Engineer: The target is an antitoxin SocA-like Panacea domain-containing protein from Bacteroidales: MKTIDQILKIKAVVLYILKAFPEGVDYIHLFKVMYFAQQDQLKEYGLPIMYDTFVARKHGPVPALTYKVLRGIEGKADLSSPELKDFADSLNIAISQDGHQLVLASKNAECDMDELSVADVKMLNKWIEKCKDVESFDLSDKSHEDRAWKRAKRQADKTGEDSKITMYDMAAAAGASKDMLCVIRDRQSVQKALSWI

The starting binder is this nanobody: ELQLVESGGGLVQAGGSLTVSCAASGRGISDYALAWSRQAPGKERELVAGINEGGGTLYADTVKGRFTISRDNAKNTLYLQMNSLKPEDTAMYYCAAADDGELLDMANYFYWGQGTQVTVSG

Folding the sequences together gives this model.
């Protein structure tokens, strides 16, 4: 997938979620809605909602590109790439302090609904509803029960490198059928074969 | 607010060893990723070693096998053991802390100490 298409889809997902939290949302809620919706989509349809890479961090799975861009908006990361700077600017997000947590709020950025399929929207709505009234540290604790996160976190703790949570492992941890796991695995094999041509 | 102060720098002969320390105050370090960087005269600052909150470590290729990063959360202290020192290791050494992120990505580190000088002669 081309970088611009990846960015446009992630942007639509983030802004869709922010629209559901008019008072703002913290990083843990945002990232857990993104993760659980992606995981559930992979379980049900064998395809992701977005092509961000989830990595295992202290408070659960984190979408690495999204997090880097948000850190850049905070002024706590250097966004040297023109594509990442444009992404950060186009989100039009305000970040404020609410006690000990950062709160993200949209400043009238519109979500491009053409980027979101009917299936994407259903999954996002489902997990927005399931997460919105849960305390942030309870969401973090729930994500720590996820076997895909556990496997990747153990690896990161051994190597010091971020460990990716693969789409296969996300689907397996959610209880995807053997047939669905074969579909996900076979897509990776076809992509590898085509890249050699 | 997290504050970091390095110590233990000095003059050492090539082939020698030295340990530098970083004392943290204001907050505990247990939830932070920690790193050591260095800046040699006329060069850009570079990360040499990082350690995450779970104890995983990562090293720059130029120091692998010679340097060991470690943390003692109870003493609120980060260490860098430097062995087989070379004149090229001469630099100001800085400790750093990050809330999260890749260990050897300079952009992740927002908390910095003032540095301690290490000079390797010979």
């Amino acid at each position: 997938m081309k970088t611009i298409d990846q960015i446009l889809k992630i942007k639509a997902v983030v802004l869709y979620i922010l629209k559901a939290f008019p008072e703002g949302v913290d990083y843990i809620h945002l990232f857990k809605v993104m993760y659980f919706a992606q995981q559930d989509q992979l379980k049900e349809y064998g395809l992701p909602i977005m092509y961000d890479t989830f990595v295992a961090r202290k408070h659960g799975p984190v979408p690495a590109l999204t997090y880097k861009v948000l850190r850049g908006i905070e002024g706590k990361a250097d966004l040297s790439s023109p594509e990442l700077k444009d992404f950060a600017d186009s989100l039009n997000i305000a970040i404020s302090q609410d006690g000990h947590q950062l709160v993200l709020a949209s400043k009238n950025a519109e979500c491009d609904m053409d980027e979101l399929s009917v299936a994407d929207v259903k999954m996002l709505n489902k997990w927005i509803e399931k997460c919105k009234d849960v305390e942030s540290f309870d969401l973090s604790d729930k994500s720590h029960e996820d076997r895909a996160w556990k496997r990747a976190k153990r690896q990161a703790d051994k190597t010091g490198e971020d460990s990716k949570i693969t789409m296969y492992d996300m689907a397996a941890a959610a209880g995807a059928s053997k047939d669905m796991l074969c579909v996900i695995r076979d897509r990776q094999s076809v992509q590898k074969a085509l890249s050699w041509i | 607010e997290l504050q970091l102060v390095e110590s233990g720098g000095g003059l050492v002969q090539a082939g020698g060893s030295l340990t530098v320390s970083c004392a943290a105050s204001g907050r505990g370090i247990s939830d932070y990723a920690l790193a050591w960087s260095r800046q040699a005269p006329g060069k850009e600052r570079e990360l040499v070693a990082g350690i995450n909150e779970g104890g995983g470590t990562l090293y720059a290729d130029t120091v692998k096998g010679r340097f060991t990063i470690s943390r003692d959360n109870a003493k609120n202290t980060l260490y860098l053991q430097m062995n087989s020192l070379k004149p090229e290791d001469t630099a100001m050494y800085y400790c750093a802390a990050a809330d999260d992120g890749e260990l050897l990505d300079m952009a992740n580190y927002f908390y910095w100490g003032q540095g301690t000088q290490v000079t390797v002669s010979g």

How does it sit?

Analyst: Every structure and binding effect here is computed rather than measured. Numbering is sequential along each chain, not an antibody scheme.

The binder's Asp31 in CDR1, Glu53 in CDR2 and Asp100 in CDR3 form salt bridges with target Lys58, Lys153 and Arg57, respectively. CDR2 and CDR3 also meet the target stretch from Ala156 to Asp162, where a helix gives way to a loop.

Engineer: Binder Leu103 in CDR3 rests against target Gly160. What does Leu103→Tyr do to affinity?

Analyst: It reduces predicted affinity. No reliable pose emerges, though the ring may be too bulky so near the target backbone.

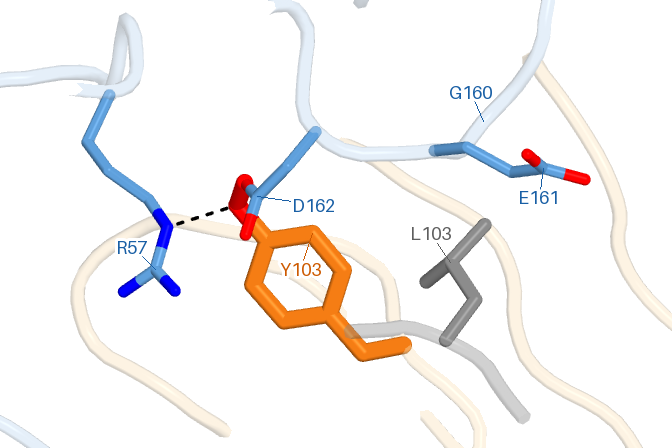
Leu103→Tyr, with the old side chain gray, the new one orange and target residues, including Gly160, blue. These views use one predicted model apiece and draw its polar contacts as dashes; the discussion ignores those that don't recur across predictions.

Engineer: Binder Leu58 in CDR2 touches target Glu161. Would Leu58→Lys strengthen binding?

Analyst: No, it is predicted to weaken. Despite the opposite charges, the binder's placement is uncertain, so contacts offer no explanation.

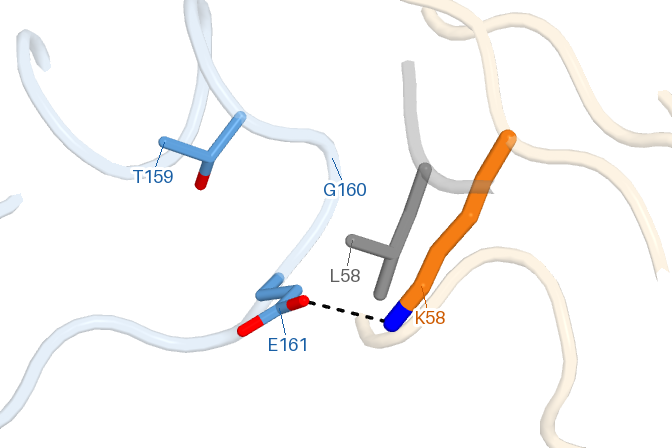
Leu58→Lys near target Thr159, Gly160 and Glu161.

Engineer: Does Leu58→His, at that same contact, favour or disfavour the complex?

Analyst: It is predicted to disfavour it, again without a dependable pose. The starting design remains the incumbent, the best so far.

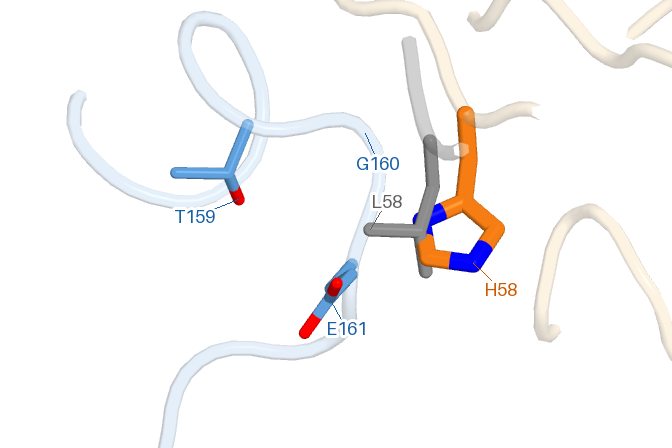
Leu58→His near target Thr159, Gly160 and Glu161.

Engineer: Binder Glu102 in CDR3 lies near target Asp162, another acid. Is Glu102→Pro worth synthesizing for tighter binding?

Analyst: Likely so: predicted binding improves, and this becomes the incumbent. Proline lies against Asp162, probably relieving repulsion and stiffening CDR3. Binder Asp99 and Asp100 gain hydrogen bonds to target Lys58, while CDR2's hydrogen bonds rearrange.

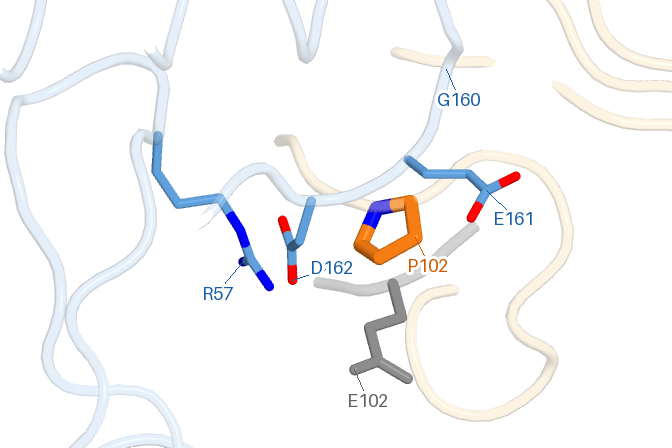
Glu102→Pro near target Arg57 and Asp162.

Engineer: Binder Ala107 in CDR3 only grazes target Arg71 and Lys76. How does Ala107→Asp affect affinity?

Analyst: It raises predicted affinity and is carried forward. Aspartate forms a salt bridge with target Lys68, contacts Ala77 and Asp78, and hydrogen-bonds to the latter's backbone. It may suit this loop better, though which feature matters is unclear.

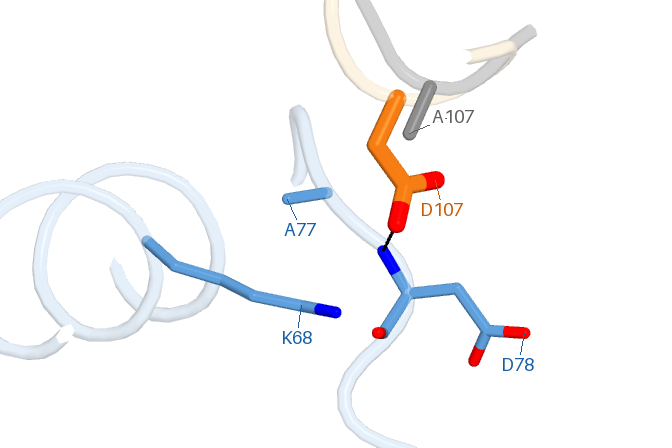
Ala107→Asp near target Lys68, Ala77 and Asp78.

Engineer: Binder Gly56 in CDR2 now has no lasting target contact. Would Gly56→Val make binding stronger?

Analyst: Yes, in the prediction, and it joins the incumbent. Valine only brushes target Asp157 through Gly160. Binder Leu58 settles against Gly160, while binder Asp99 loses a salt bridge to target Lys58. CDR2 may sit better, but the contacts explain little.

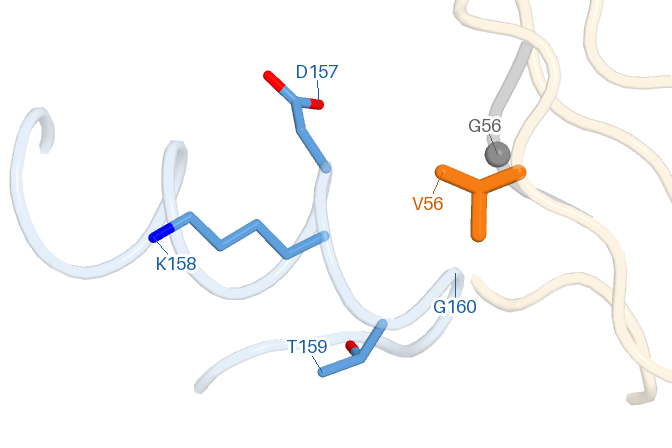
Gly56→Val near target Asp157 through Gly160.

Engineer: With binder Leu58 against target Gly160, does Leu58→Thr favour complex formation?

Analyst: The prediction disfavours it, so leucine stays. Threonine scarcely reaches target Thr159 through Glu161, and is probably too short to preserve the packing.

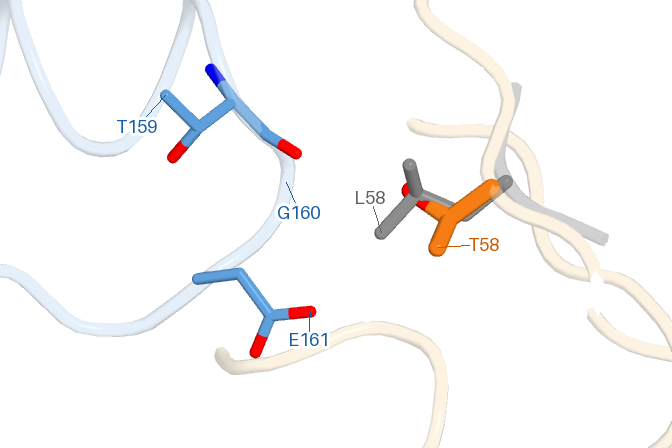
Leu58→Thr near target Thr159, Gly160 and Glu161.

Engineer: Binder Asp100 lies against target Arg57 and Lys58, hydrogen-bonding to the latter's backbone. Is Asp100→Gln worth making?

Analyst: No, predicted binding is far worse. Glutamine keeps the packing but loses the hydrogen bond. Binder Glu53 also loses its salt bridge to target Lys58 and approaches the target's acidic Asp157. This basic loop seems to prefer a short acid.

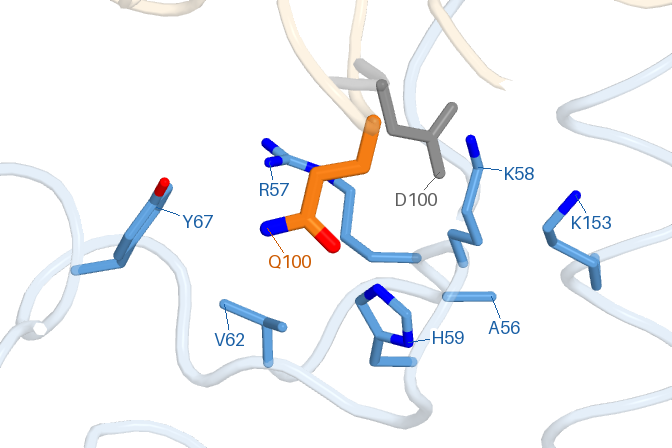
Asp100→Gln near target Arg57, Lys58 and Lys153.

Engineer: Binder Asp107 pairs with target Lys68, and its backbone bonds to target Arg71. What does Asp107→Gly do to affinity?

Analyst: Predicted affinity stays about the same, and the incumbent keeps aspartate. Glycine retains only the backbone bond, suggesting that the salt bridge is dispensable and may not explain the earlier gain over alanine.

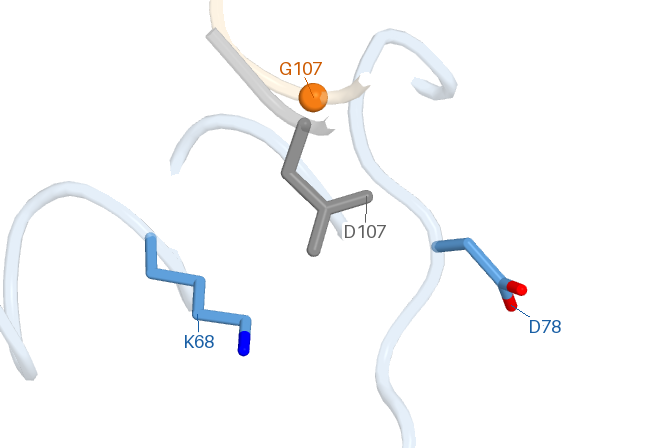
Asp107→Gly near target Lys68 and Asp78.

Engineer: Binder Asp31 now holds target Lys58 through a backbone hydrogen bond. Would Asp31→Glu strengthen binding?

Analyst: No, binding is expected to stay similar, so aspartate remains. The bond persists, presumably because it does not depend on side-chain length.

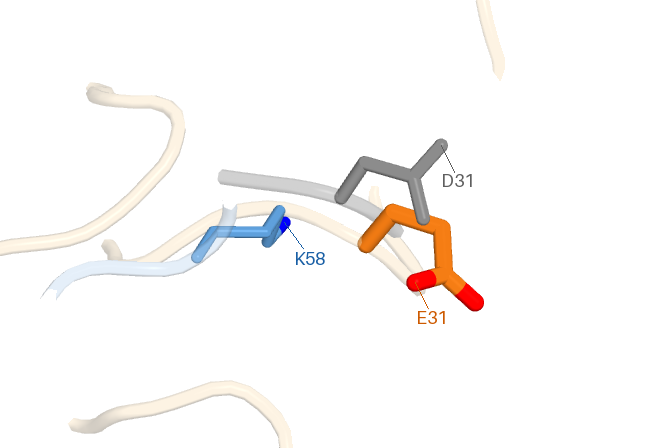
Asp31→Glu near target Lys58.

Engineer: Binder Phe110 in CDR3 leans on target Arg71 and Lys76. Is the complex favoured or disfavoured by Phe110→Asp?

Analyst: Favoured, by the prediction, giving a new incumbent. Aspartate forms salt bridges with both the helical Arg71 and the loop's Lys76, and binder Asp107 regains its bond to target Asp78. Charge pairing probably suits this basic patch better than aromatic packing.

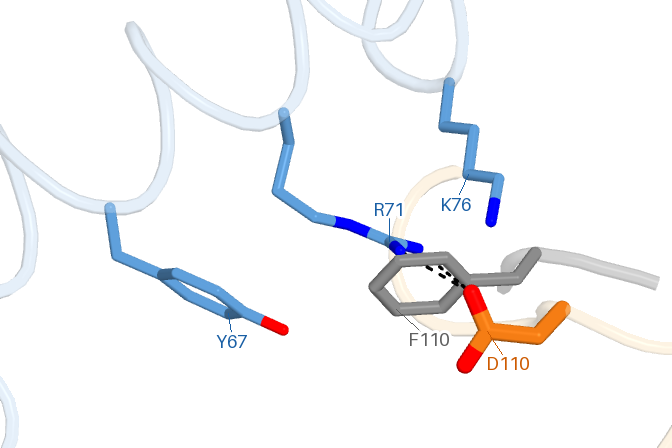
Phe110→Asp near target Tyr67, Arg71 and Lys76.

Engineer: Back at binder Asp31 and its backbone bond to target Lys58, is Asp31→Gln worth synthesizing?

Analyst: Probably not; predicted binding looks unchanged, and the incumbent stands. The bond survives again, so charge here appears unimportant too.

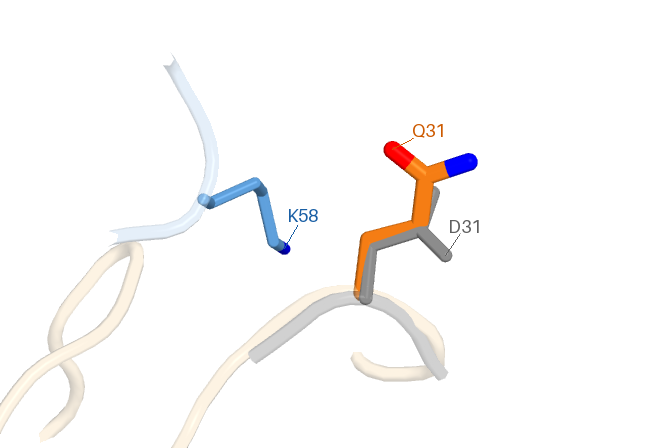
Asp31→Gln near target Lys58.

Engineer: Binder Pro102 sits against target Asp162. How does Pro102→Leu change affinity?

Analyst: It sharply reduces predicted affinity, leaving no trustworthy pose. Leucine is also uncharged, so proline's advantage probably goes beyond removing an acid.

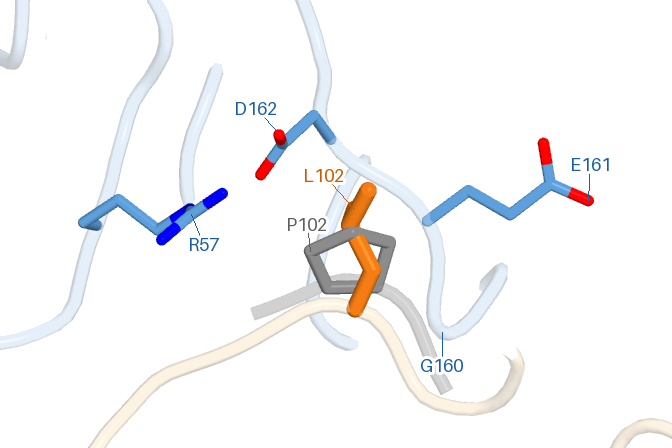
Pro102→Leu near target Arg57 and Asp162.

Engineer: Would Pro102→Gly, at that same contact, strengthen binding?

Analyst: No, predicted binding weakens greatly, and proline stays. Glycine's backbone bonds to target Asp162, but binder Asp100 loses a salt bridge the incumbent makes with target Lys153, and binder Asp107 releases target Asp78. Proline's ring may hold CDR3 in shape for those contacts.

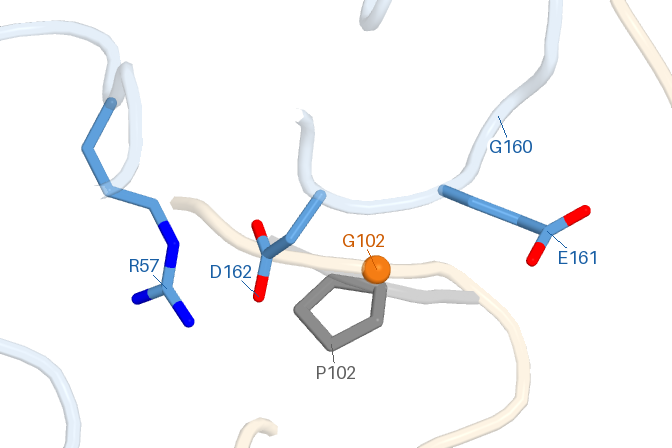
Pro102→Gly near target Arg57 and Asp162.

Engineer: Binder Gly101 lightly touches target Arg57, Gly160 and Asp162. Does Gly101→Asn favour or disfavour the complex?

Analyst: Neither, in the prediction, so glycine remains. Asparagine hydrogen-bonds to target Asp157 and the Ala156 backbone and contacts Gly160, while binder Asp107 loses its bond to target Asp78. Gains and losses may cancel.

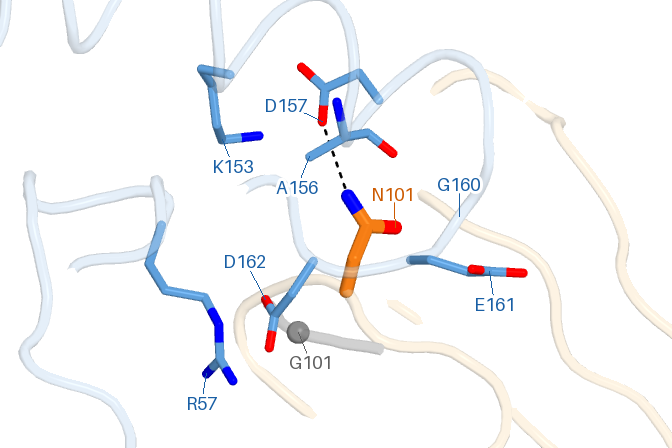
Gly101→Asn near target Ala156, Asp157 and Gly160.

Engineer: Binder Asp100 now engages target Arg57, Lys58 and Lys153. Is Asp100→Ser worth making for tighter binding?

Analyst: No, it is predicted to bind worse. Serine keeps the bond to the Lys58 backbone but loses the Arg57 packing and Lys153 salt bridge, probably for lack of reach and charge.

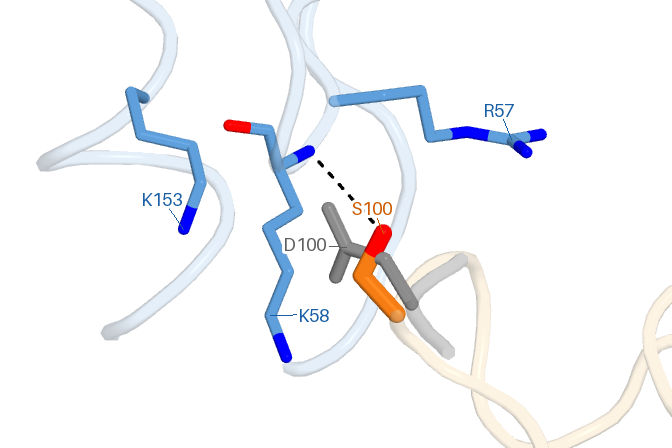
Asp100→Ser near target Arg57, Lys58 and Lys153.

Engineer: Among those same partners, what does Asp100→Glu do to affinity?

Analyst: It lowers predicted affinity, so aspartate stays. Glutamate preserves the packing and backbone bond yet misses target Lys153. Charge alone seems insufficient; the extra carbon probably misplaces the carboxylate.

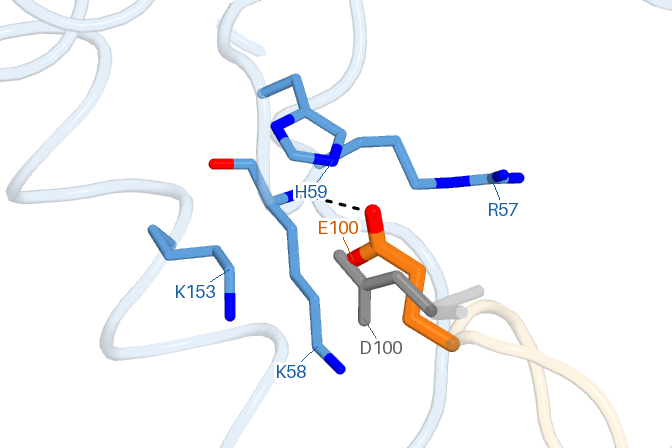
Asp100→Glu near target Arg57, Lys58 and Lys153.

Engineer: Binder Leu58 still rests on target Gly160. Would Leu58→Lys strengthen binding in this incumbent?

Analyst: No, predicted binding stays about the same, and leucine is retained. Lysine keeps that packing and adds a salt bridge to target Glu161, perhaps offset by the cost of shedding water. The same edit harms the starting design, so tolerance apparently depends on the surrounding interface.

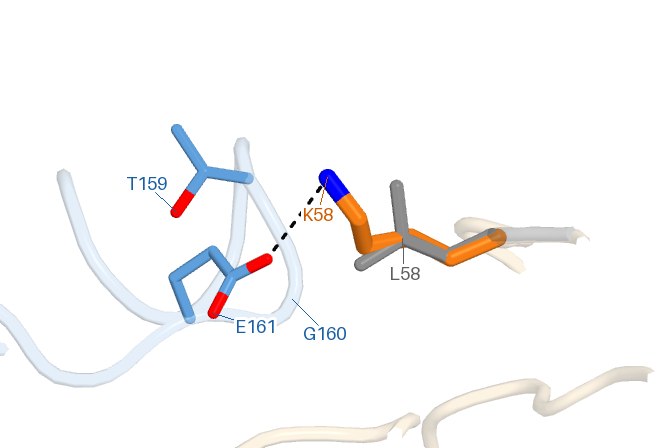
Leu58→Lys near target Gly160 and Glu161.

Engineer: Which design ranks best overall?

Analyst: The one carrying Gly56→Val, Glu102→Pro, Ala107→Asp and Phe110→Asp. It has a confidently modelled interface and far better predicted binding than the start: ELQLVESGGGLVQAGGSLTVSCAASGRGISDYALAWSRQAPGKERELVAGINEGGVTLYADTVKGRFTISRDNAKNTLYLQMNSLKPEDTAMYYCAAADDGPLLDMDNYDYWGQGTQVTVSG

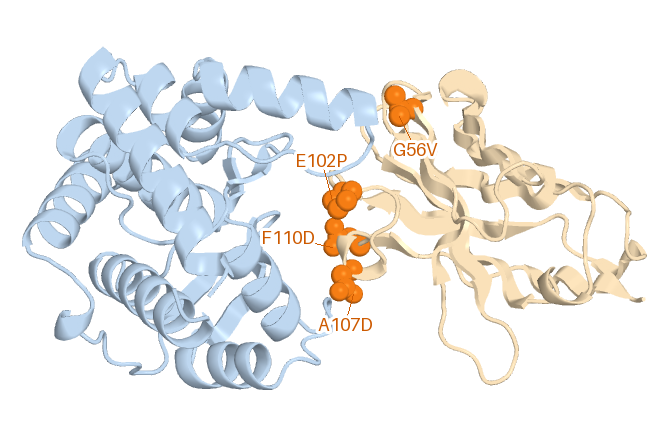
The final complex, with the target pale blue, the binder pale orange and side chains that differ from the start as orange spheres.

Engineer: What does this target want from a binder?

Analyst: The predictions favour short acids in CDR3 facing its basic patches: Asp100 at target Arg57, Lys58 and Lys153, and Asp110 at target Arg71 and Lys76. Along the target's Lys158 to Asp162 stretch, they favour nonpolar packing from binder Val56, Leu58, Leu103 and the rigid Pro102. Binder positions 31, 101 and 107 tolerate some change, although aspartate outranks alanine at 107.

On the binder, they argue against replacing Asp100, even with glutamate, and against glutamate, leucine or glycine at 102, tyrosine at 103, and threonine or histidine at 58. An added salt bridge or hydrogen bond does not by itself ensure better predicted binding.